# Designing a minibinder against a YlxR domain-containing protein

A lone tryptophan sat on a helix at the binding site, in a surface rich in arginine and lysine. It belonged to the target, a YlxR domain-containing protein from Selenomonadaceae, and the binder was a helical miniprotein of 87 residues. Every complex described here was modeled, and every binding outcome was predicted from those models rather than measured.

Target sequence: MPAERPERLCVGCREKHPKAELLRIVRSPAGEISVDATGKSPGRGAYLCPRAECLRAARRHNGLAWSFKGRVAPAVYDALAEALRARAED

Starting binder: SSAATLRALRKVFLEDFGERMAEEFDSPEFQRAMREIVKENETPDAAADAFQDLVSILQNRLKVKMTFRASKDLKDLFEDYYKAVNQ

The two are predicted to dock like this:
Amino acid sequence: MPAERPERLCVGCREKHPKAELLRIVRSPAGEISVDATGKSPGRGAYLCPRAECLRAARRHNGLAWSFKGRVAPAVYDALAEALRARAED
Amino acid sequence: SSAATLRALRKVFLEDFGERMAEEFDSPEFQRAMREIVKENETPDAAADAFQDLVSILQNRLKVKMTFRASKDLKDLFEDYYKAVNQ
């Protein structure tokens, strides 16, 4: 069962994608929201395609705020934009 | 209670995914898998993440789509189930 490729909905486009292809955003047990570079940080996860269109969509319809049941600071969106740029340079 | 959270989870399976998914939820195998996830994970959020893996695999096998709301509800409810079991 774990050997199969689990999928998640992107909070932006709301389509299913392999979890491994998505950026993970985590709300820690203390409530801090950050980009999870390891994929294993403790906390509640939300997932986003590494595409600017999906980031814009998530921001527009508050997909992260909905998923985390709370406000998402602008700094989180800045960190996501930076993560997208870093992946594009690879 | 754990019974109440199981009923809520089953309701999501039935109403959002359909009768085939609800039948799989009721299976001894799926019920055992949920108990194992609770035993094997140290926190509600880790357990809910593992549960979403299990559900996504089942959905792919049965060719069932998930709405964004159902995805969030399953996560929330499994965290509640974890907490109820560990009280």

The binder presented its fourth and fifth helices and the loop between them. Helix 4 lay along the target's N-terminal segment around Arg8, while helix 5 faced target Leu9, Arg44, Trp66 and Lys69. Each round made one replacement in the reference, meaning the best design so far, and was judged against it.

## Round 1: Met66Glu

Met66Glu, in the binder's connecting loop, was predicted to be harmless but no help, so the starting design remained the reference. Glutamate rested against target Leu9 as methionine had, and binder Gln59 gained a hydrogen bond to target Lys16. The carbon stem of glutamate may have supplied enough packing to stand in for methionine.

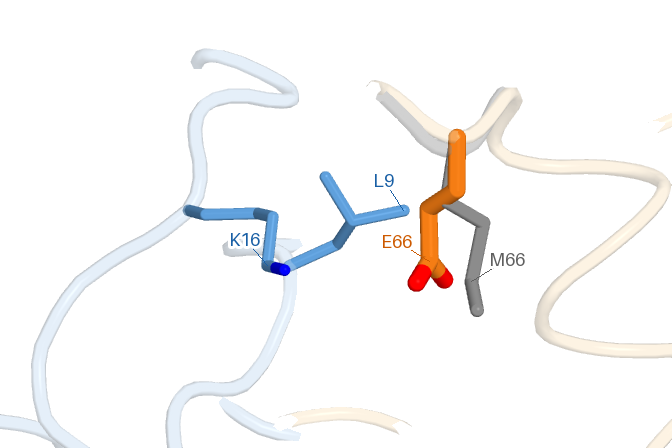
Met66Glu near target Leu9 and Lys16, with the old side chain in gray, the new one in orange and target residues in blue. Only one of the repeated predictions is pictured each time, with dashes for its possible hydrogen bonds; the text counts only contacts that most of the models share.

## Round 2: Met66Ile

At the same position, Met66Ile was expected to leave affinity about the same and was not kept. Isoleucine retained the contact with target Leu9 and also reached Lys16. Since a charged and a branched nonpolar side chain fared alike, this position seemed tolerant in the starting design.

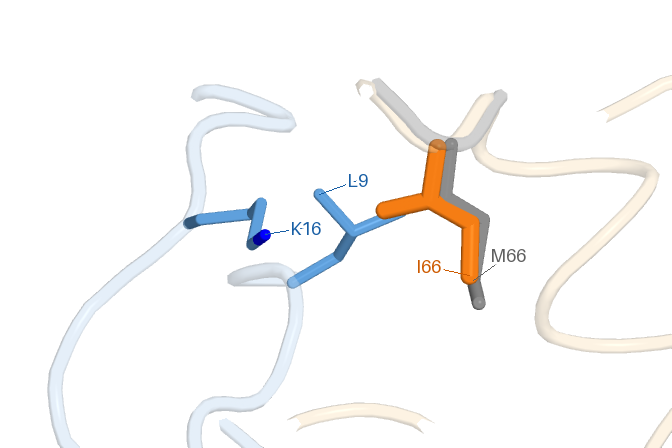
Met66Ile beside target Leu9 and Lys16.

## Round 3: Arg61Val

The predicted effect of Arg61Val, in binder helix 4, was negative. The arginine had made no consistent contact with the target, and the valine variant could not be placed reliably, so contacts did not explain the result. Valine branches close to the backbone and suits helices poorly, which may have unsettled the binder itself.

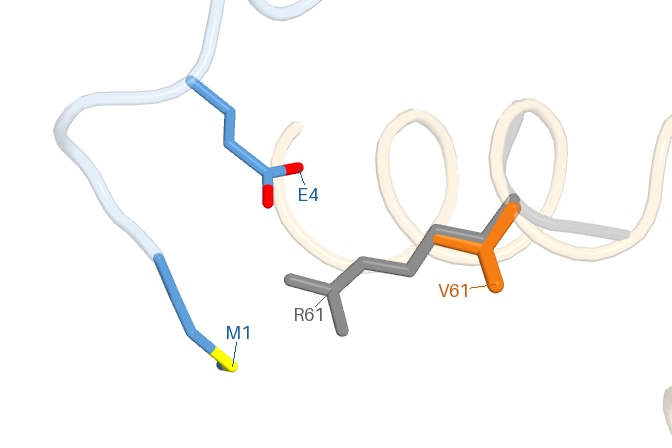
Arg61Val laid onto the earlier design's pose, with target Met1 and Glu4.

## Round 4: Gln52Tyr

Gln52Tyr, also in helix 4, was expected to reduce affinity. Glutamine had lain against target Arg8, whereas with tyrosine the arrangement of the complex became uncertain. Aromatic rings can stack on arginine, but this arginine was already paired with binder Asp49 and Asp53, perhaps leaving little room for a ring.

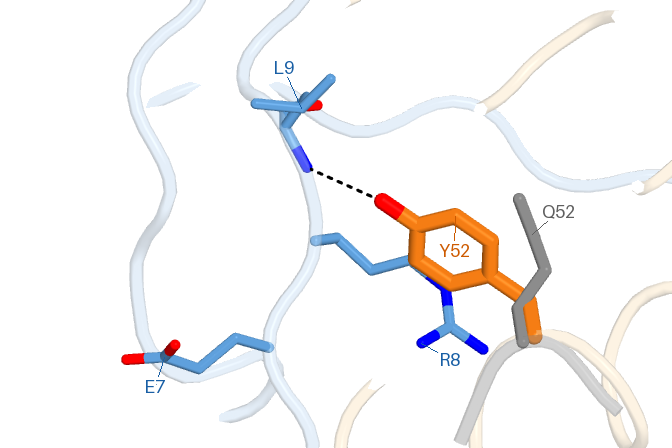
Gln52Tyr with target Glu7, Arg8 and Leu9.

## Round 5: Asp76Ile

In helix 5, Asp76Ile was computed to be strongly unfavorable. The aspartate had formed salt bridges with target Arg44 and Lys69, and the variant had no dependable binding geometry. Isoleucine carries no charge, so it probably left those basic side chains without a shared partner.

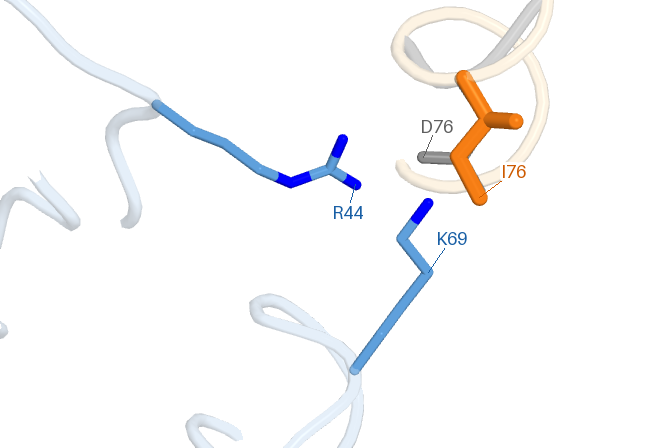
Asp76Ile superimposed on the earlier design's pose, with target Arg44 and Lys69.

## Round 6: Asp45His

Asp45His, in helix 4, was predicted to be harmful. Aspartate had packed against target Gly43 and Arg44, while the histidine variant gave no trustworthy contacts to compare. Even without a salt bridge, the acid may have offered a general attraction to this basic region that a mostly neutral histidine did not repay.

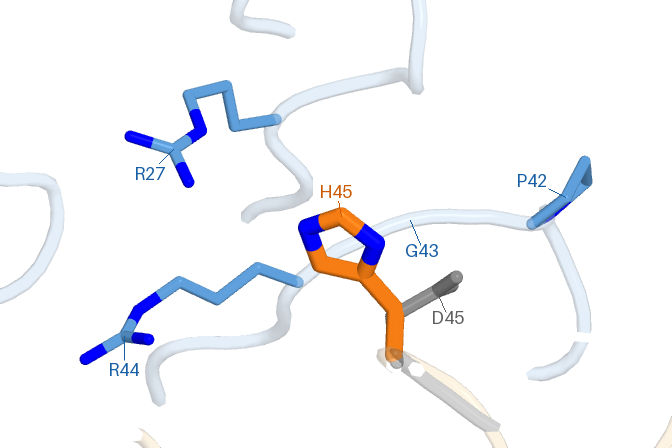
Asp45His laid onto the earlier design's pose, near target Arg27, Pro42, Gly43 and Arg44.

## Round 7: Asp53Trp

The Asp53Trp variant was expected to be a much weaker binder. From helix 4, aspartate had touched target Pro6 and made salt bridges with Arg8 and Lys19. With tryptophan, the binder's position on the target was unresolved. Lost charge pairing and added bulk were both plausible causes, and this replacement could not separate them.

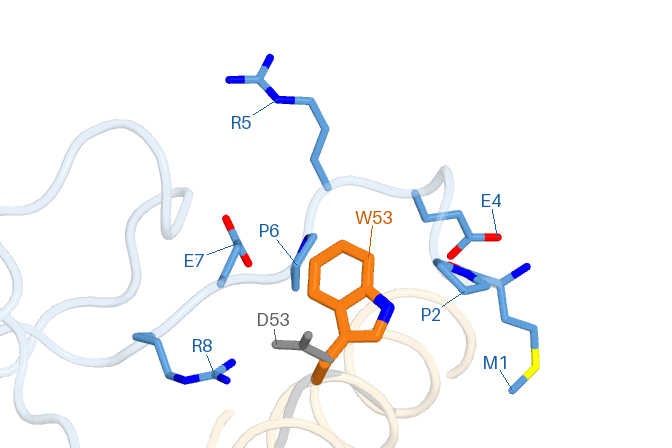
Asp53Trp overlaid on the earlier design's pose, with target residues including Arg5, Pro6, Glu7 and Arg8.

## Round 8: Asp45Thr

Asp45Thr was computed to be unfavorable. Where aspartate had met target Gly43 and Arg44, threonine could not be located with confidence. Like histidine, it removed a negative charge from helix 4, apparently without adding enough useful surface in return.

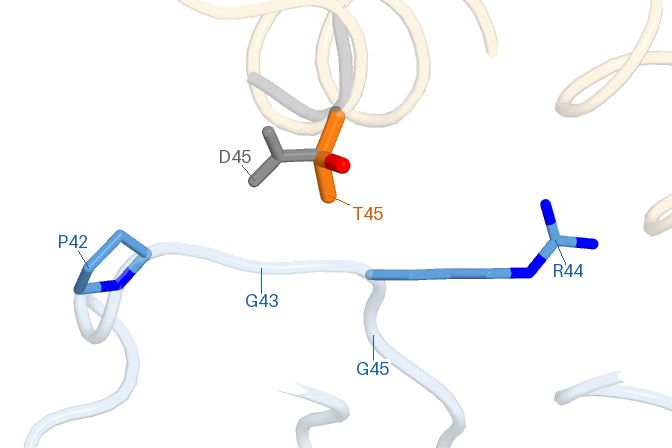
Asp45Thr laid onto the earlier design's pose, beside target Pro42, Gly43, Arg44 and Gly45.

## Round 9: Asp76Thr

Back in helix 5, Asp76Thr was expected to reduce affinity sharply, and the starting design was still the reference. The acid that had bridged target Arg44 and Lys69 was gone, and no convincing complex emerged. Because small, polar threonine suffered as nonpolar isoleucine had, the charge was probably what mattered, although both replacements also branch near the backbone.

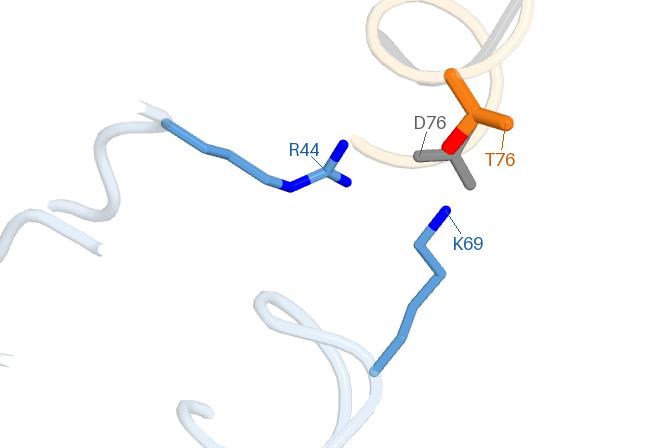
Asp76Thr superimposed on the earlier design's pose, with target Arg44 and Lys69.

## Round 10: Lys72Ile

Lys72Ile, in helix 5, was expected to enhance affinity, and this variant became the reference. Lysine had leaned on target Trp66 and Lys69 while holding its positive charge near Arg44. Isoleucine packed against target Trp66 and Ser67, and binder Phe68 picked up a contact with target Gly63. The likely benefit was relief from repulsion while nonpolar cover for the tryptophan was preserved.

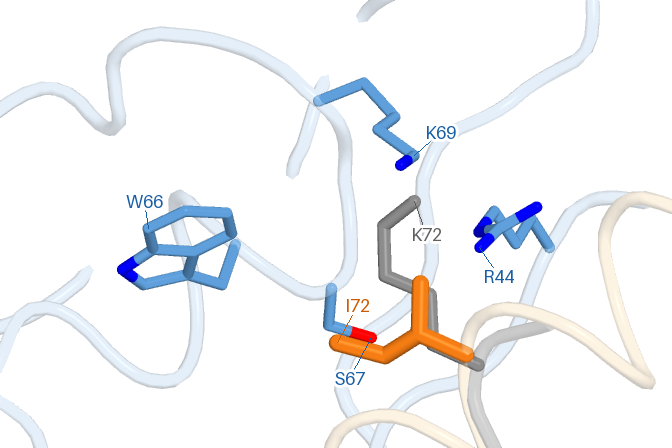
Lys72Ile among target Arg44, Trp66, Ser67 and Lys69.

## Round 11: Asp45Trp

Asp45Trp was predicted to be helpful and joined Ile72 in the reference. Aspartate had contacted target Gly43 and Arg44, whereas tryptophan spread from helix 4 across the loop residues Pro29, Pro42 and Gly43. Proline rings and glycine backbone make good resting places for an indole. That broader packing presumably outweighed the lost charge, a trade that the smaller histidine and threonine had not managed.

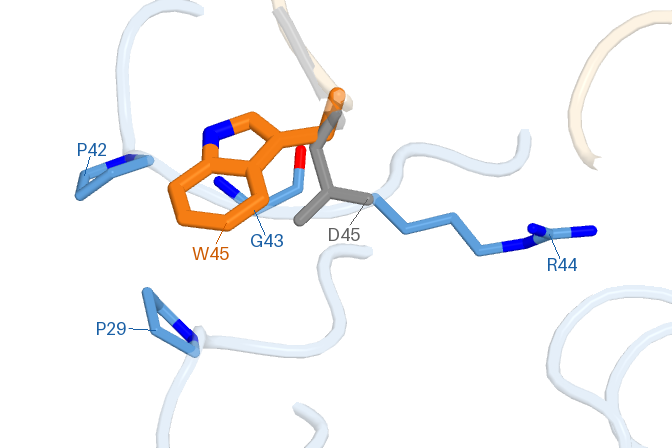
Asp45Trp with target Pro29, Pro42, Gly43 and Arg44.

## Round 12: Thr67Ile

The predicted effect of Thr67Ile, in the connecting loop, was strongly positive, and it was carried forward with Trp45 and Ile72. Both threonine and isoleucine merely grazed target Leu9, so direct contact did not account for the gain. Next door, binder Met66 added packing against target Glu7, Arg8 and Lys16, while binder Phe68 lost touch with target Trp66. The replacement may have worked indirectly, by changing how the loop sat.

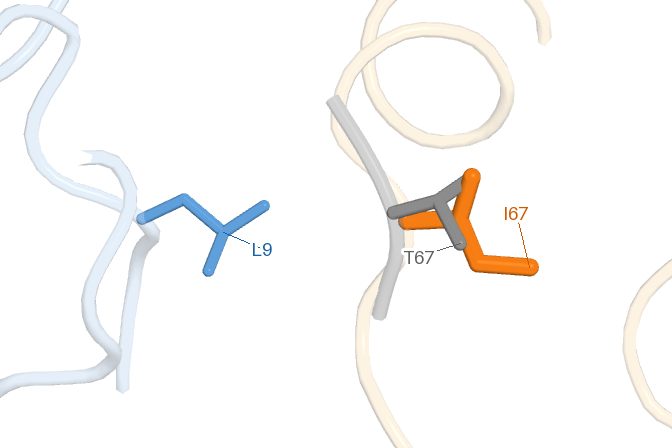
Thr67Ile beside target Leu9.

## Round 13: Phe68Gln

Phe68Gln, in helix 5, was predicted to be very harmful. Phenylalanine had covered target Leu9, Val11 and Arg14, but glutamine met only Leu9 and Trp66. Among other shifts, binder Met66 parted from target Glu7, and binder Ile72 from target Ser67. A polar amide was probably a poor substitute for a ring on this patch of aliphatic side chains and arginine stem.

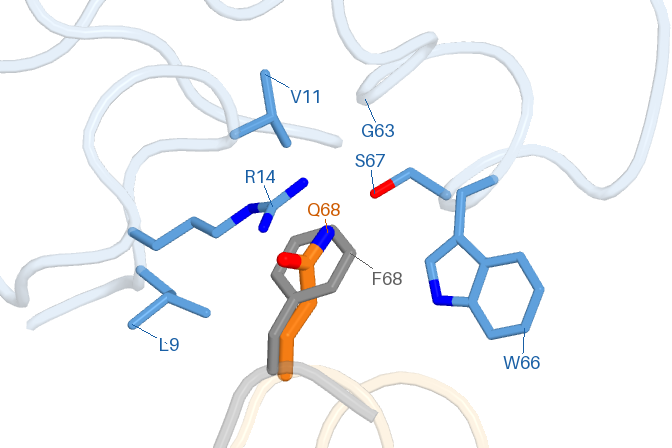
Phe68Gln with target Leu9, Val11, Arg14, Gly63, Trp66 and Ser67.

## Round 14: Lys75Tyr

Lys75Tyr, further along helix 5, was computed to be roughly neutral and was not adopted. Lysine had lain against target Arg44 despite their like charges and had hydrogen-bonded to the backbone of Gly45. Tyrosine kept only the Arg44 packing. Binder Ile72 gained a backbone hydrogen bond to target Arg44 but left Trp66, and binder Glu79 lost its salt bridge to Arg44. Gains and losses seemed to cancel.

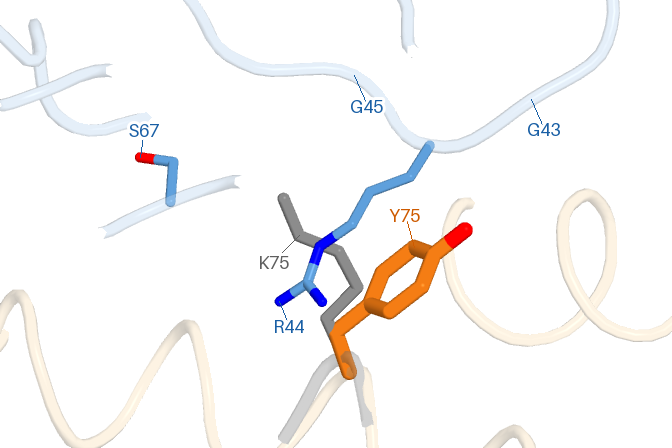
Lys75Tyr near target Gly43, Arg44, Gly45 and Ser67.

## Round 15: Asn60Tyr

With Asn60Tyr in helix 4, the design was expected to be a weaker binder. Asparagine had hydrogen-bonded to target Glu7 and Lys16, whereas tyrosine only brushed Glu7. An amide can donate to an acid and accept from an amine at once, and the long ring presumably could not match that geometry. Renewed contact between binder Phe68 and target Trp66 did not make up the difference.

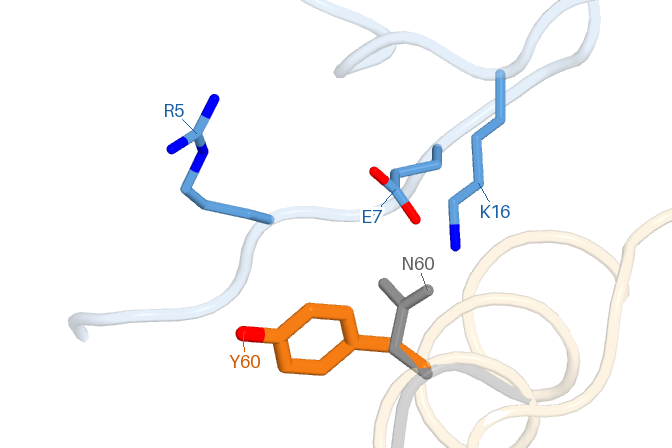
Asn60Tyr with target Arg5, Glu7 and Lys16.

## Round 16: Ser56Leu

Ser56Leu, one turn earlier in helix 4, was computed to be highly unfavorable. Serine had nestled against target Glu7 and hydrogen-bonded to its backbone, while leucine contacted Lys16 instead. Binder Asp49 also lost its hydrogen bond to target Tyr47, and binder Asp53 lost both its packing on target Pro6 and its salt bridge to Lys19. The larger side chain may have wedged the helix out of its close fit.

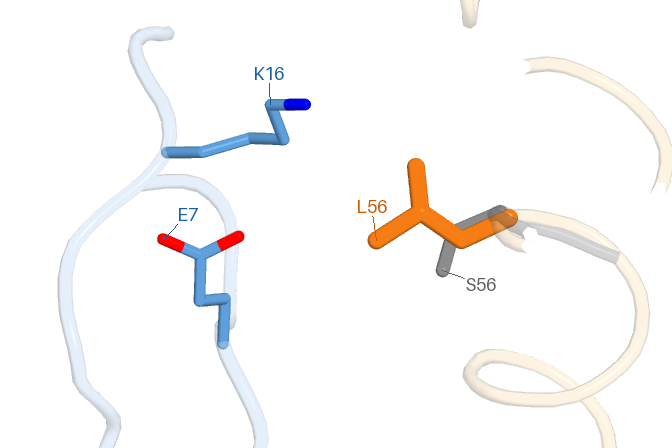
Ser56Leu with the old binder laid onto the new pose, showing target Glu7 and Lys16.

## The best design

The reference from round 12, carrying Asp45Trp, Thr67Ile and Lys72Ile, ranked highest. It was expected to be a far stronger binder than the starting design, and its interface was modeled with confidence.

Final binder: SSAATLRALRKVFLEDFGERMAEEFDSPEFQRAMREIVKENETPWAAADAFQDLVSILQNRLKVKMIFRASIDLKDLFEDYYKAVNQ

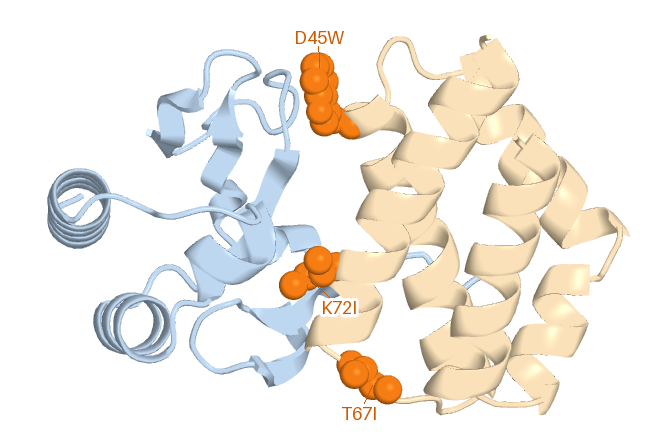
The whole final complex, with the target in pale blue, the binder in pale orange and side chains that differ from the start as orange spheres.

## What this target wanted from a binder

The predictions favored acids opposite the target's basic residues. Binder Asp49 and Asp53 paired with target Arg8 and Lys19, binder Asp76 with target Arg44 and Lys69, and binder Glu79 with target Arg44. Of these, only Asp53 and Asp76 were replaced, always at a large predicted cost. Near target Glu7, compact hydrogen-bonding side chains were preferred, namely binder Ser56 and Asn60.

Nonpolar side chains were favored where a matching surface awaited: binder Trp45 on the target's loop prolines, Phe68 on target Leu9 and Val11, and Ile72 on target Trp66. In the binder's loop, isoleucine was preferred at position 67, perhaps for seating Met66. Position 75 accepted lysine or tyrosine, while position 66 had been tolerant before its contacts expanded.

The predictions argued against removing the bridging acids, adding bulk at binder positions 52, 56 or 60, placing histidine or threonine at 45, making 68 polar, or keeping a positive charge at 72. Valine at 61 was also disfavored, a reminder that a residue without steady target contact could still matter.